The target is a thioredoxin from Mobiluncus, a member of a family of small redox proteins.

Target sequence: MAVQVVTQENMASAMSDNDIVVLEFWASWCAPCRLFTPVYEQASIRNPDVYFGTVNTEEQKSLVSAAGIVSIPTLMIFRQSILVFREAGLLQGTQLDELLHQVRNLDMAQVSANRGVAAS

Starting nanobody sequence: EVQLVESGGGLVQPGGSLTLSCAASGFNFGLRVMAWYRQAPGKKRELVAGITPVNRTIYMDSVKGRFTISRDNAKNSVYLQMNSLRAEDTAVYYCATYDGSKGGGPAFDATPDLWGQGTLVTVSS

The predicted pose of the binder on its target:
Amino acid sequence: MAVQVVTQENMASAMSDNDIVVLEFWASWCAPCRLFTPVYEQASIRNPDVYFGTVNTEEQKSLVSAAGIVSIPTLMIFRQSILVFREAGLLQGTQLDELLHQVRNLDMAQVSANRGVAAS
Amino acid sequence: EVQLVESGGGLVQPGGSLTLSCAASGFNFGLRVMAWYRQAPGKKRELVAGITPVNRTIYMDSVKGRFTISRDNAKNSVYLQMNSLRAEDTAVYYCATYDGSKGGGPAFDATPDLWGQGTLVTVSS
């Protein structure tokens, strides 16, 4: 699946229609974000089962606020609409591949059961 | 059951070293930000060090160069190597992690939502 632009209008369907969603938060003035672009695109090619989205932080301020984004680039990974990974800064393609390997191997029954415990 | 269990605390002389360990169970350790906090008598609990799933680290200024945080995802464990210990490092040290649904770690101003029981480190002659 090609990299998709994510907006306030399509976020809900992106999450509901896909098992694994990766979001990159970026802006045009962000030089590290430009360095990440080819890495992100290549990762989408290697992982056709995964939804790869980008969120333009200058255009999607409500999404940025709701996600608590304070620096860019920031990467978020969701499995079954549950946030399972978040980090600011550039990632290498090998790091992203390893993260996705871990995400695919999550015990989602355990993850869902533990959300309340982790929040307390 | 979700648990964090610390070990390795004790009494040590100034200039000495200790290694703290934290064993995690019941959650997806490899995708969680892990941290060490400490609380000295009469002080607020404070962040000592944090480590992300991709081994990026943060340290409070007073421990930089003396303390090293590390993780072993295969063992679901996080460690704090403490060198050149000072009396001011005396505290209860807590292993902690952050709710994945709220994003991770001190880089995002998150507050830990799971804590270990703590392990006491006393630096005294």

The site lay along a target strand, L83 to A88, the loop after it, and the neighboring helix bearing Q95, L99, Q102 and V103. The nanobody's CDR1 rested on the helix and nearby target L106, while CDR2 covered the strand, the loop and the start of the helix. Numbering is sequential along each chain, rather than by an antibody scheme.

All structures and outcomes here were computed, and none was tested experimentally. Each candidate was built on the best design so far, called the template, and compared with it.

## Candidate 1: N28P + P53V + K102Y

Binder N28 rested on target L106, P53 on target F85, and K102 grazed target R86. With N28P + P53V + K102Y installed, the nanobody was predicted to be a far inferior binder. It had no reliable placement on the target, and the three substitutions' effects could not be separated.

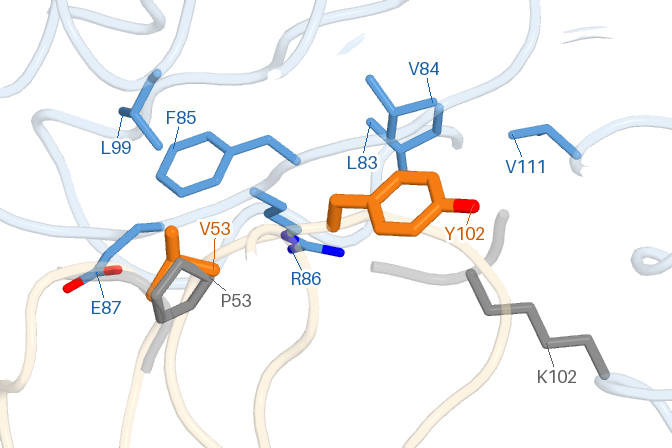
K102Y and P53V in the template's pose, with old side chains gray, new ones orange, and target residues, including F85 and R86, blue. Dashes in these pictures mark polar contacts in a single prediction; the description keeps to bonds found in a majority of the models.

## Candidate 2: N28M + V54Y

Binder N28 touched target L106, while V54 nestled among target L91, Q95 and L99. In the modelled complex, N28M + V54Y bound far less favorably than the template. No clear binding mode emerged; tyrosine may have been too large for the space around position 54.

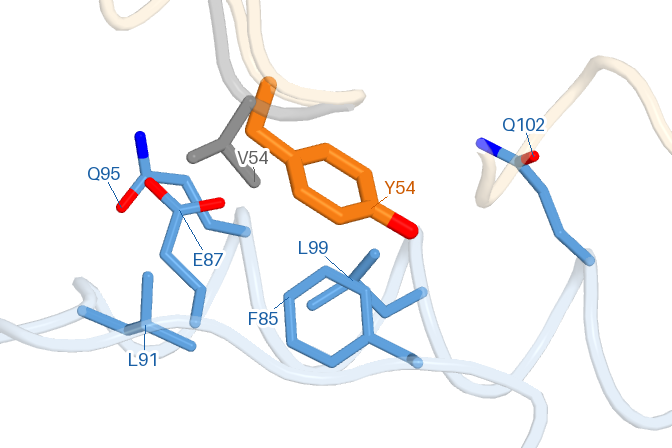
V54Y in the template's pose, near target L91, Q95 and L99.

## Candidate 3: T52R + V54F + D99F

Binder T52 hydrogen-bonded to target E87, V54 lay against target L91 and L99, and D99 had no steady partner. Carrying T52R + V54F + D99F, the nanobody greatly underperformed the template in predicted binding. Its position was uncertain. Arginine complements glutamate in charge, but it may have overshot a contact suited to threonine, and either phenylalanine could have contributed.

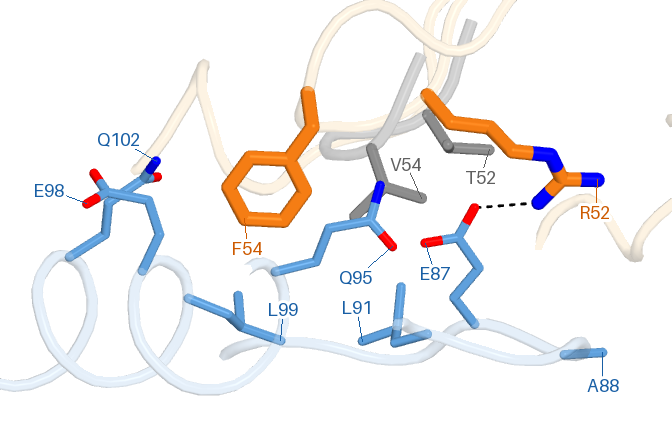
V54F and T52R near target E87, L91, Q95 and L99.

## Candidate 4: P53L + F108Y

Binder P53 sat on target F85, and F108 brushed target V70 and R86. The predicted effect of P53L + F108Y on affinity was severely detrimental. The complex was poorly defined, perhaps because leucine reached too far for the close fit against target F85.

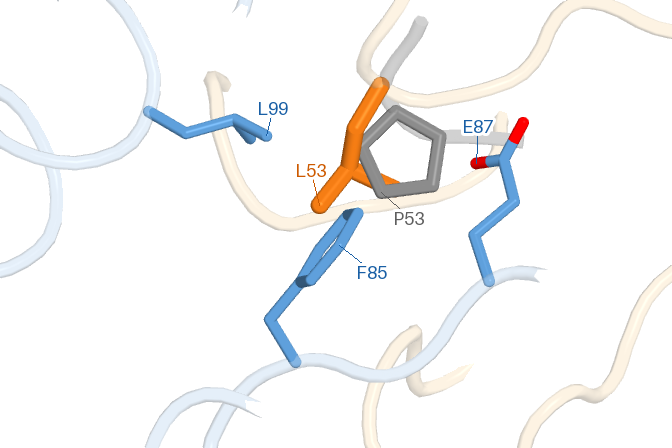
P53L beside target F85, E87 and L99.

## Candidate 5: F108L + D113Y

In CDR3, F108 skimmed target V70 and R86, and D113 skimmed the target's tail, V117 to A119. With F108L + D113Y applied, binding was expected to remain about the same. Binder L108 still grazed target V70, while Y113 lay against target V117 and hydrogen-bonded to its backbone. A chain end is often mobile, which may explain why this earned nothing. The template stayed.

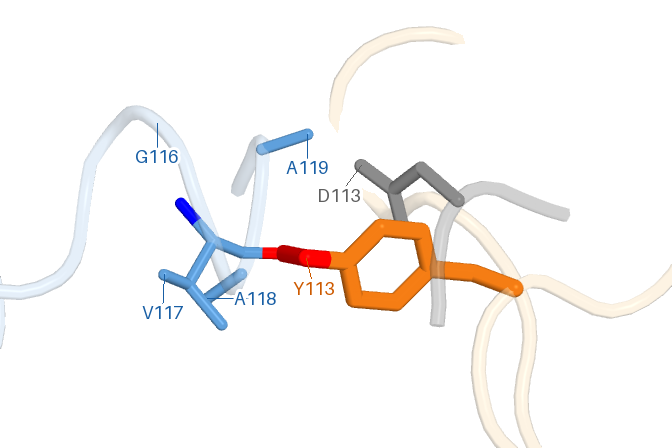
D113Y alongside target G116 to A119.

## Candidate 6: G30T + T52N

Binder G30 lightly touched target Q102, and T52 held target E87. Against the template, G30T + T52N was computed to bind far more weakly, with no dependable orientation. Asparagine can donate hydrogen bonds, but perhaps not in threonine's geometry; a branched side chain at 30 might also have strained CDR1.

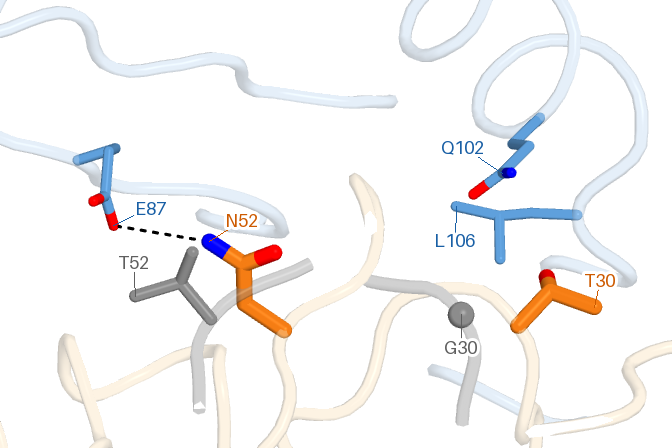
T52N and G30T with target E87, Q102 and L106.

## Candidate 7: R56Y + G100L + S101Y

Binder R56 formed a salt bridge with target E87 and hydrogen bonds to the backbone of target A88 and L90. Binder G100 and S101 grazed target L83. R56Y + G100L + S101Y gave a far poorer predicted binder that could not be placed reliably. Losing arginine's polar network was a plausible cause, as was the added bulk in CDR3.

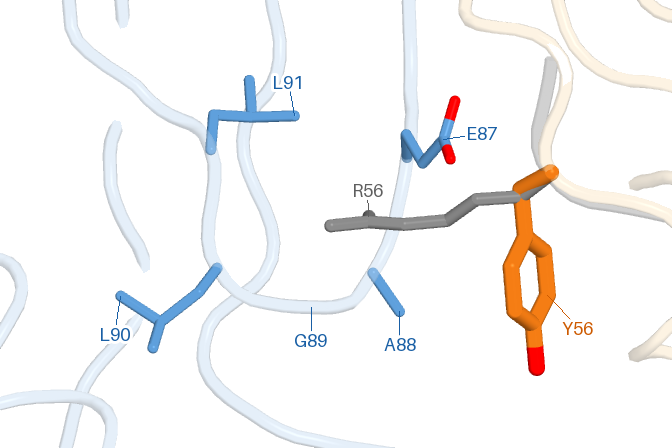
R56Y in the template's pose, beside target E87 to L91.

## Candidate 8: N28Q + V54L

Binder N28 leaned on target L106, and V54 on target L91, Q95 and L99. In the modelled complex, N28Q + V54L bound more favorably and became the template. Both positions kept their partners, and L54 also reached target F85 and E87, with hydrogen bonds from its backbone to target E87 and Q95. One extra carbon probably filled this largely hydrophobic space better, although Q28 may have shared the credit.

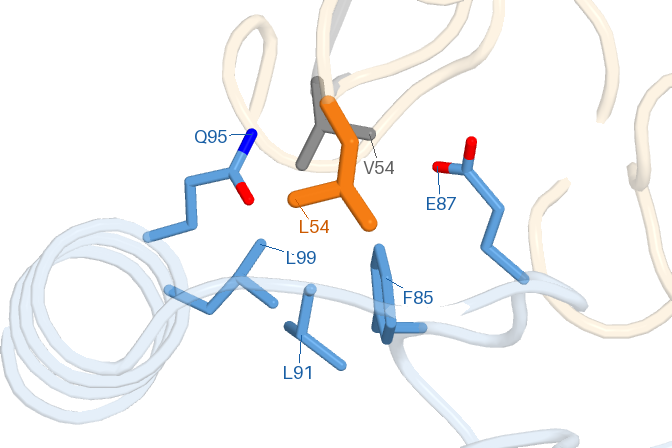
V54L among target F85, E87, L91, Q95 and L99.

## Candidate 9: G30A + P53L

Binder G30 just reached target Q102, and P53 lay on target F85. The nanobody carrying G30A + P53L fell far short of the new template in predicted binding. No convincing complex formed. This second loss with P53L strengthened the suspicion that leucine fitted poorly, though it was never tested alone.

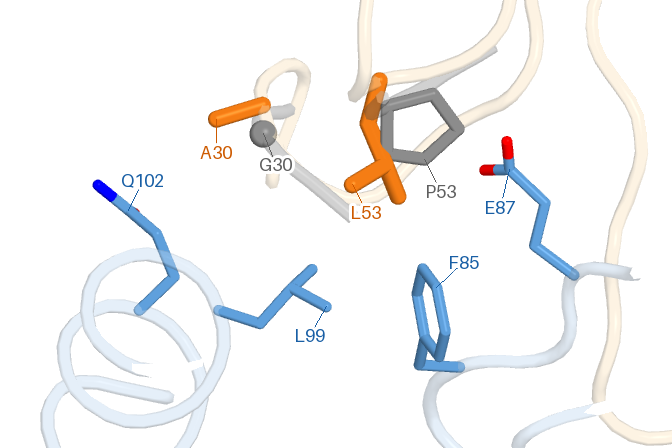
P53L and G30A near target F85, L99 and Q102.

## Candidate 10: T52I + S101D

Binder T52 hydrogen-bonded to target E87, while S101 brushed target L83 and R115. The expected effect of T52I + S101D on affinity was strongly detrimental, and the placement was unresolved. Isoleucine keeps threonine's branching but lacks its hydroxyl, suggesting that the hydrogen bond mattered. A charge beside the target's nonpolar L83 may also have been costly.

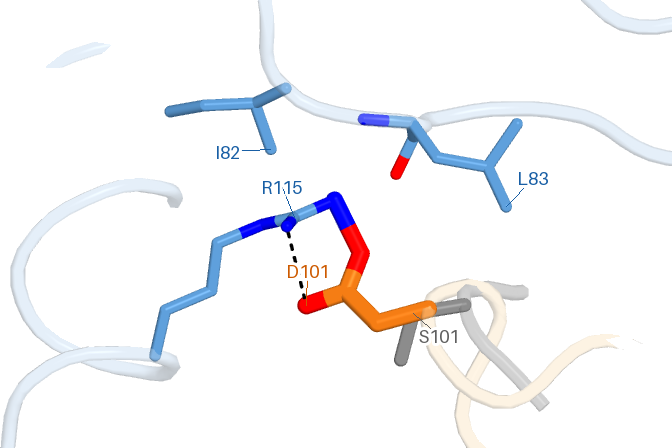
S101D near target I82, L83 and R115.

## Candidate 11: R56W + K102W

Binder R56 engaged target E87 and the backbone beyond it, and K102 scarcely met target R86. When R56W + K102W was applied, modelled binding weakened sharply. There was no trustworthy arrangement to inspect, but tryptophan, neutral and with a single side-chain donor, probably could not replace arginine's interactions.

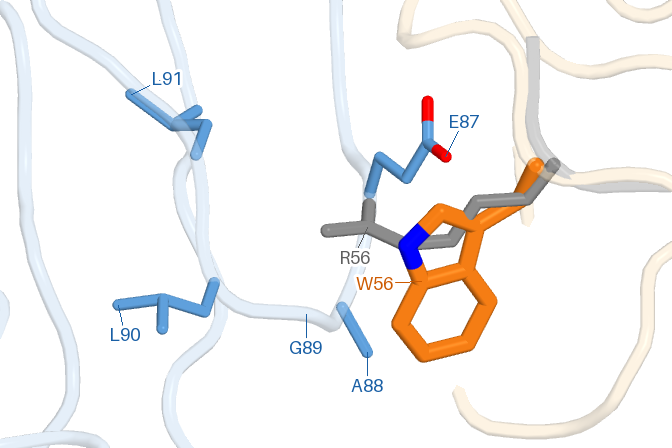
R56W beside target E87 to L91.

## Candidate 12: F27Y + T52K

Binder F27 grazed target Q110, and T52 bonded to target E87. Relative to the template, F27Y + T52K was predicted to be much weaker. Y27 rested on target N114, but K52 hardly touched target E87. Binder L54 gained target E98 while losing target F85 and its backbone bond to target E87; binder L31 also left target F85. Lysine apparently unseated the binder from the strand despite its complementary charge.

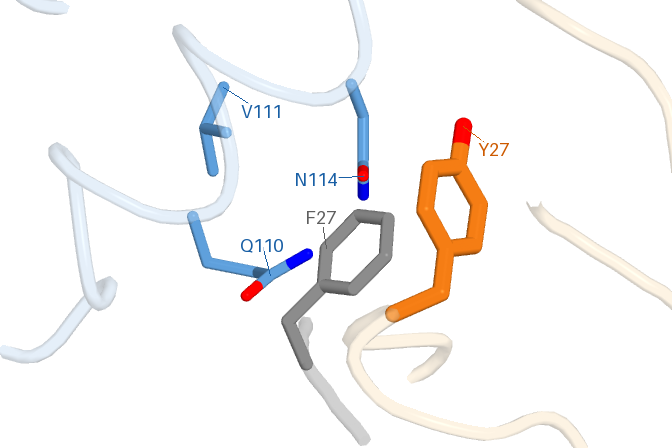
F27Y near target Q110, V111 and N114.

## Candidate 13: L31K + L54V

Binder L31 was tucked against target F85, Q102, V103 and L106, while L54 spanned the strand and helix. With L31K + L54V installed, the nanobody was a far inferior binder in the prediction and found no settled position. Valine had served at 54 in the starting design, so a charge in the hydrophobic patch around binder position 31 was the likelier cause.

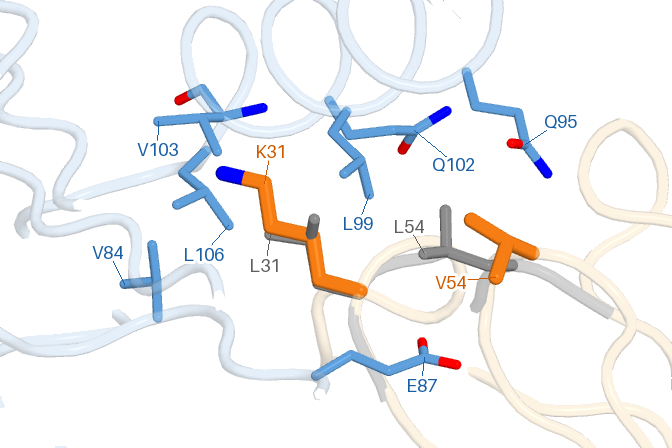
L54V and L31K in the template's pose, near target Q95, L99, V103 and L106.

## Candidate 14: F27H + L31H + T52Y

Binder F27 brushed target Q110, L31 covered the patch around target V103, and T52 held target E87. In the computed complex, F27H + L31H + T52Y bound far less favorably than the template. Its geometry was uncertain, plausibly because a hydrophobic anchor and a short polar contact were disturbed together.

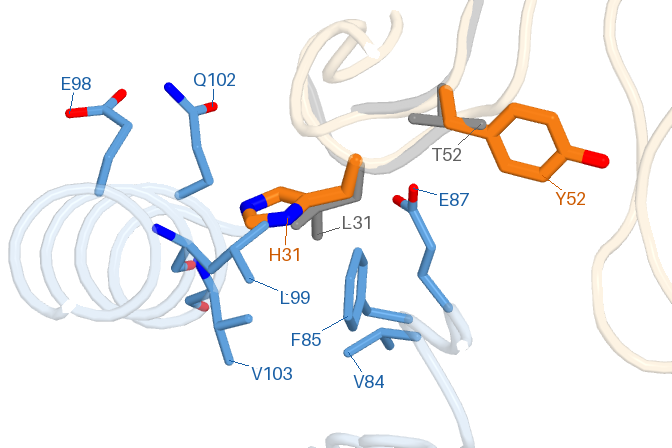
L31H and T52Y in the template's pose, near target F85, E87 and V103.

## Candidate 15: V33I + P53V + P106R

Binder P53 contacted target F85; V33 and P106 had no steady partners. Carrying V33I + P53V + P106R, the nanobody outperformed the template in predicted binding and replaced it.

V53 stayed on target F85, while I33 and R106 made no lasting contact. Binder S101 gained packing against target V84, and the backbone of binder G103 bonded to target R86. Meanwhile, L54 stopped packing against target Q95 and L99, and R56 against target G89. The loops seemed to shift toward the strand, though no single substitution could be credited. Valine was evidently acceptable at 53 here, pointing suspicion in candidate 1 toward N28P or K102Y.

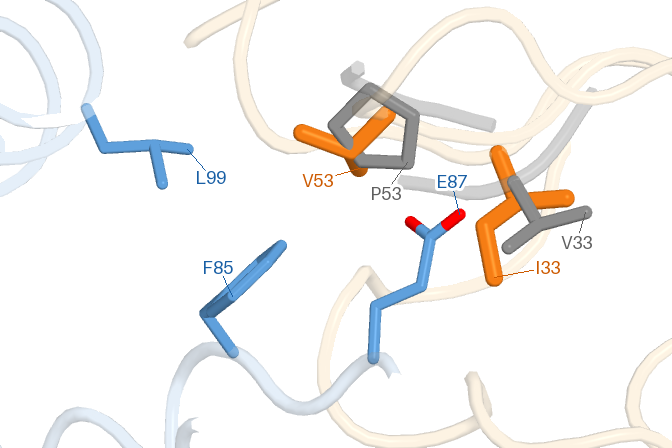
P53V and V33I with target F85, E87 and L99.

## Candidate 16: G105L + A110Q

Neither G105 nor A110, both in the binder's CDR3, touched the target steadily. The predicted effect of G105L + A110Q on affinity was beneficial, and both were carried forward.

The new side chains also lacked steady partners. Binder R106 now hydrogen-bonded to the backbone of target G68, though it approached the like charge of target R86, and the backbone of binder G30 bonded to target Q102. Hydrogen bonds from binder G26, Q28 and G103 were lost. These exchanges did not clearly explain the gain; an altered CDR3 shape was one possibility.

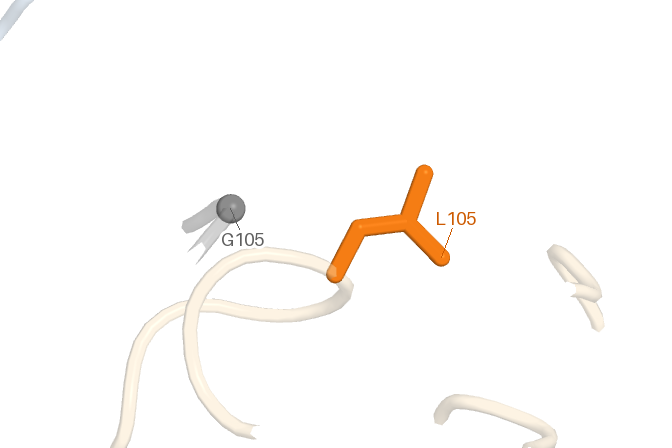
G105L, with no target residue close enough to be drawn.

## Candidate 17: L31Q + G100V + S101Y

Binder L31 lay against target F85, Q102, V103 and L106. G100 now shared a backbone hydrogen bond with target R86, and S101 rested on target L83 and V84. With L31Q + G100V + S101Y applied, binding was expected to weaken greatly. No reliable complex emerged. Glutamine probably suited the hydrophobic patch poorly, and larger CDR3 residues may have kept the backbones apart.

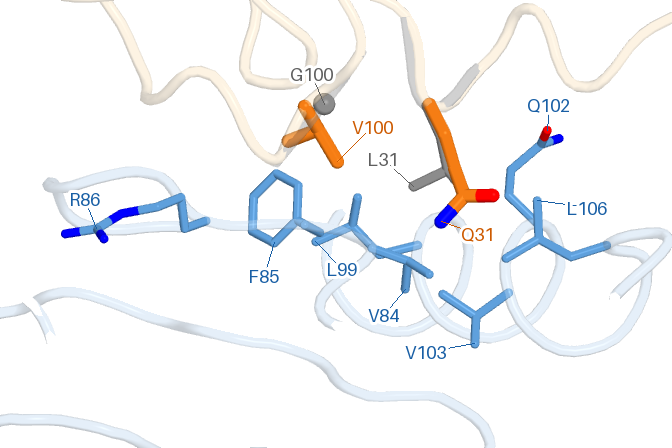
L31Q and G100V in the template's pose, near target F85, R86, V103 and L106.

## The final design

Candidate 16 was the best overall, with far better predicted binding than the start. It carried N28Q + V33I + P53V + V54L + G105L + P106R + A110Q.

Final sequence: EVQLVESGGGLVQPGGSLTLSCAASGFQFGLRIMAWYRQAPGKKRELVAGITVLNRTIYMDSVKGRFTISRDNAKNSVYLQMNSLRAEDTAVYYCATYDGSKGGLRAFDQTPDLWGQGTLVTVSS

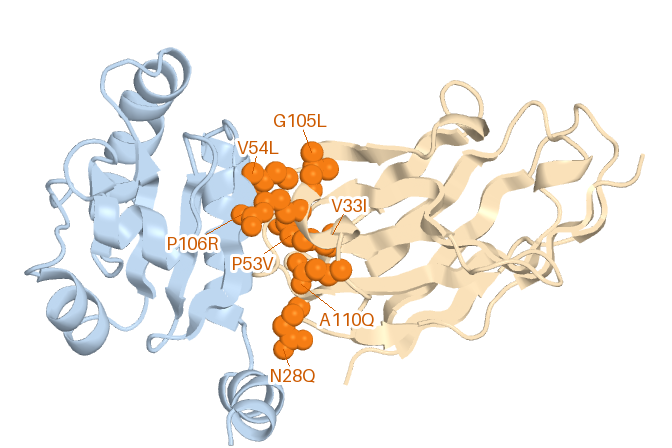
The whole final complex, with the target pale blue, the binder pale orange, and side chains that differ from the start as orange spheres.

## What this target wants

The predictions favored moderately sized aliphatic side chains around target F85: leucine at binder 31, also reaching target V103 and L106; valine or proline at 53; and leucine at 54, extending to target L91. Beside them, they favored threonine at 52, bonded to target E87, and arginine at 56, bonded to the backbone of target L90. Binder Q28 and G30 held the edge at target L106 and Q102.

In CDR3, the favored design kept small residues along the strand, with G100 and G104 pairing with the backbone of target R86 and S101 lying on target L83 and V84. Binder D99 added a salt bridge to target R115, and binder R106 reached the backbone of target G68.

The predictions disfavored candidates with polar or charged residues at binder 31, leucine at 53, aromatics at 54 or 56, bulk at 100 and 101, or any tested replacement of T52, even a positive one facing target E87. Because substitutions always came in groups, each of these preferences remains an inference.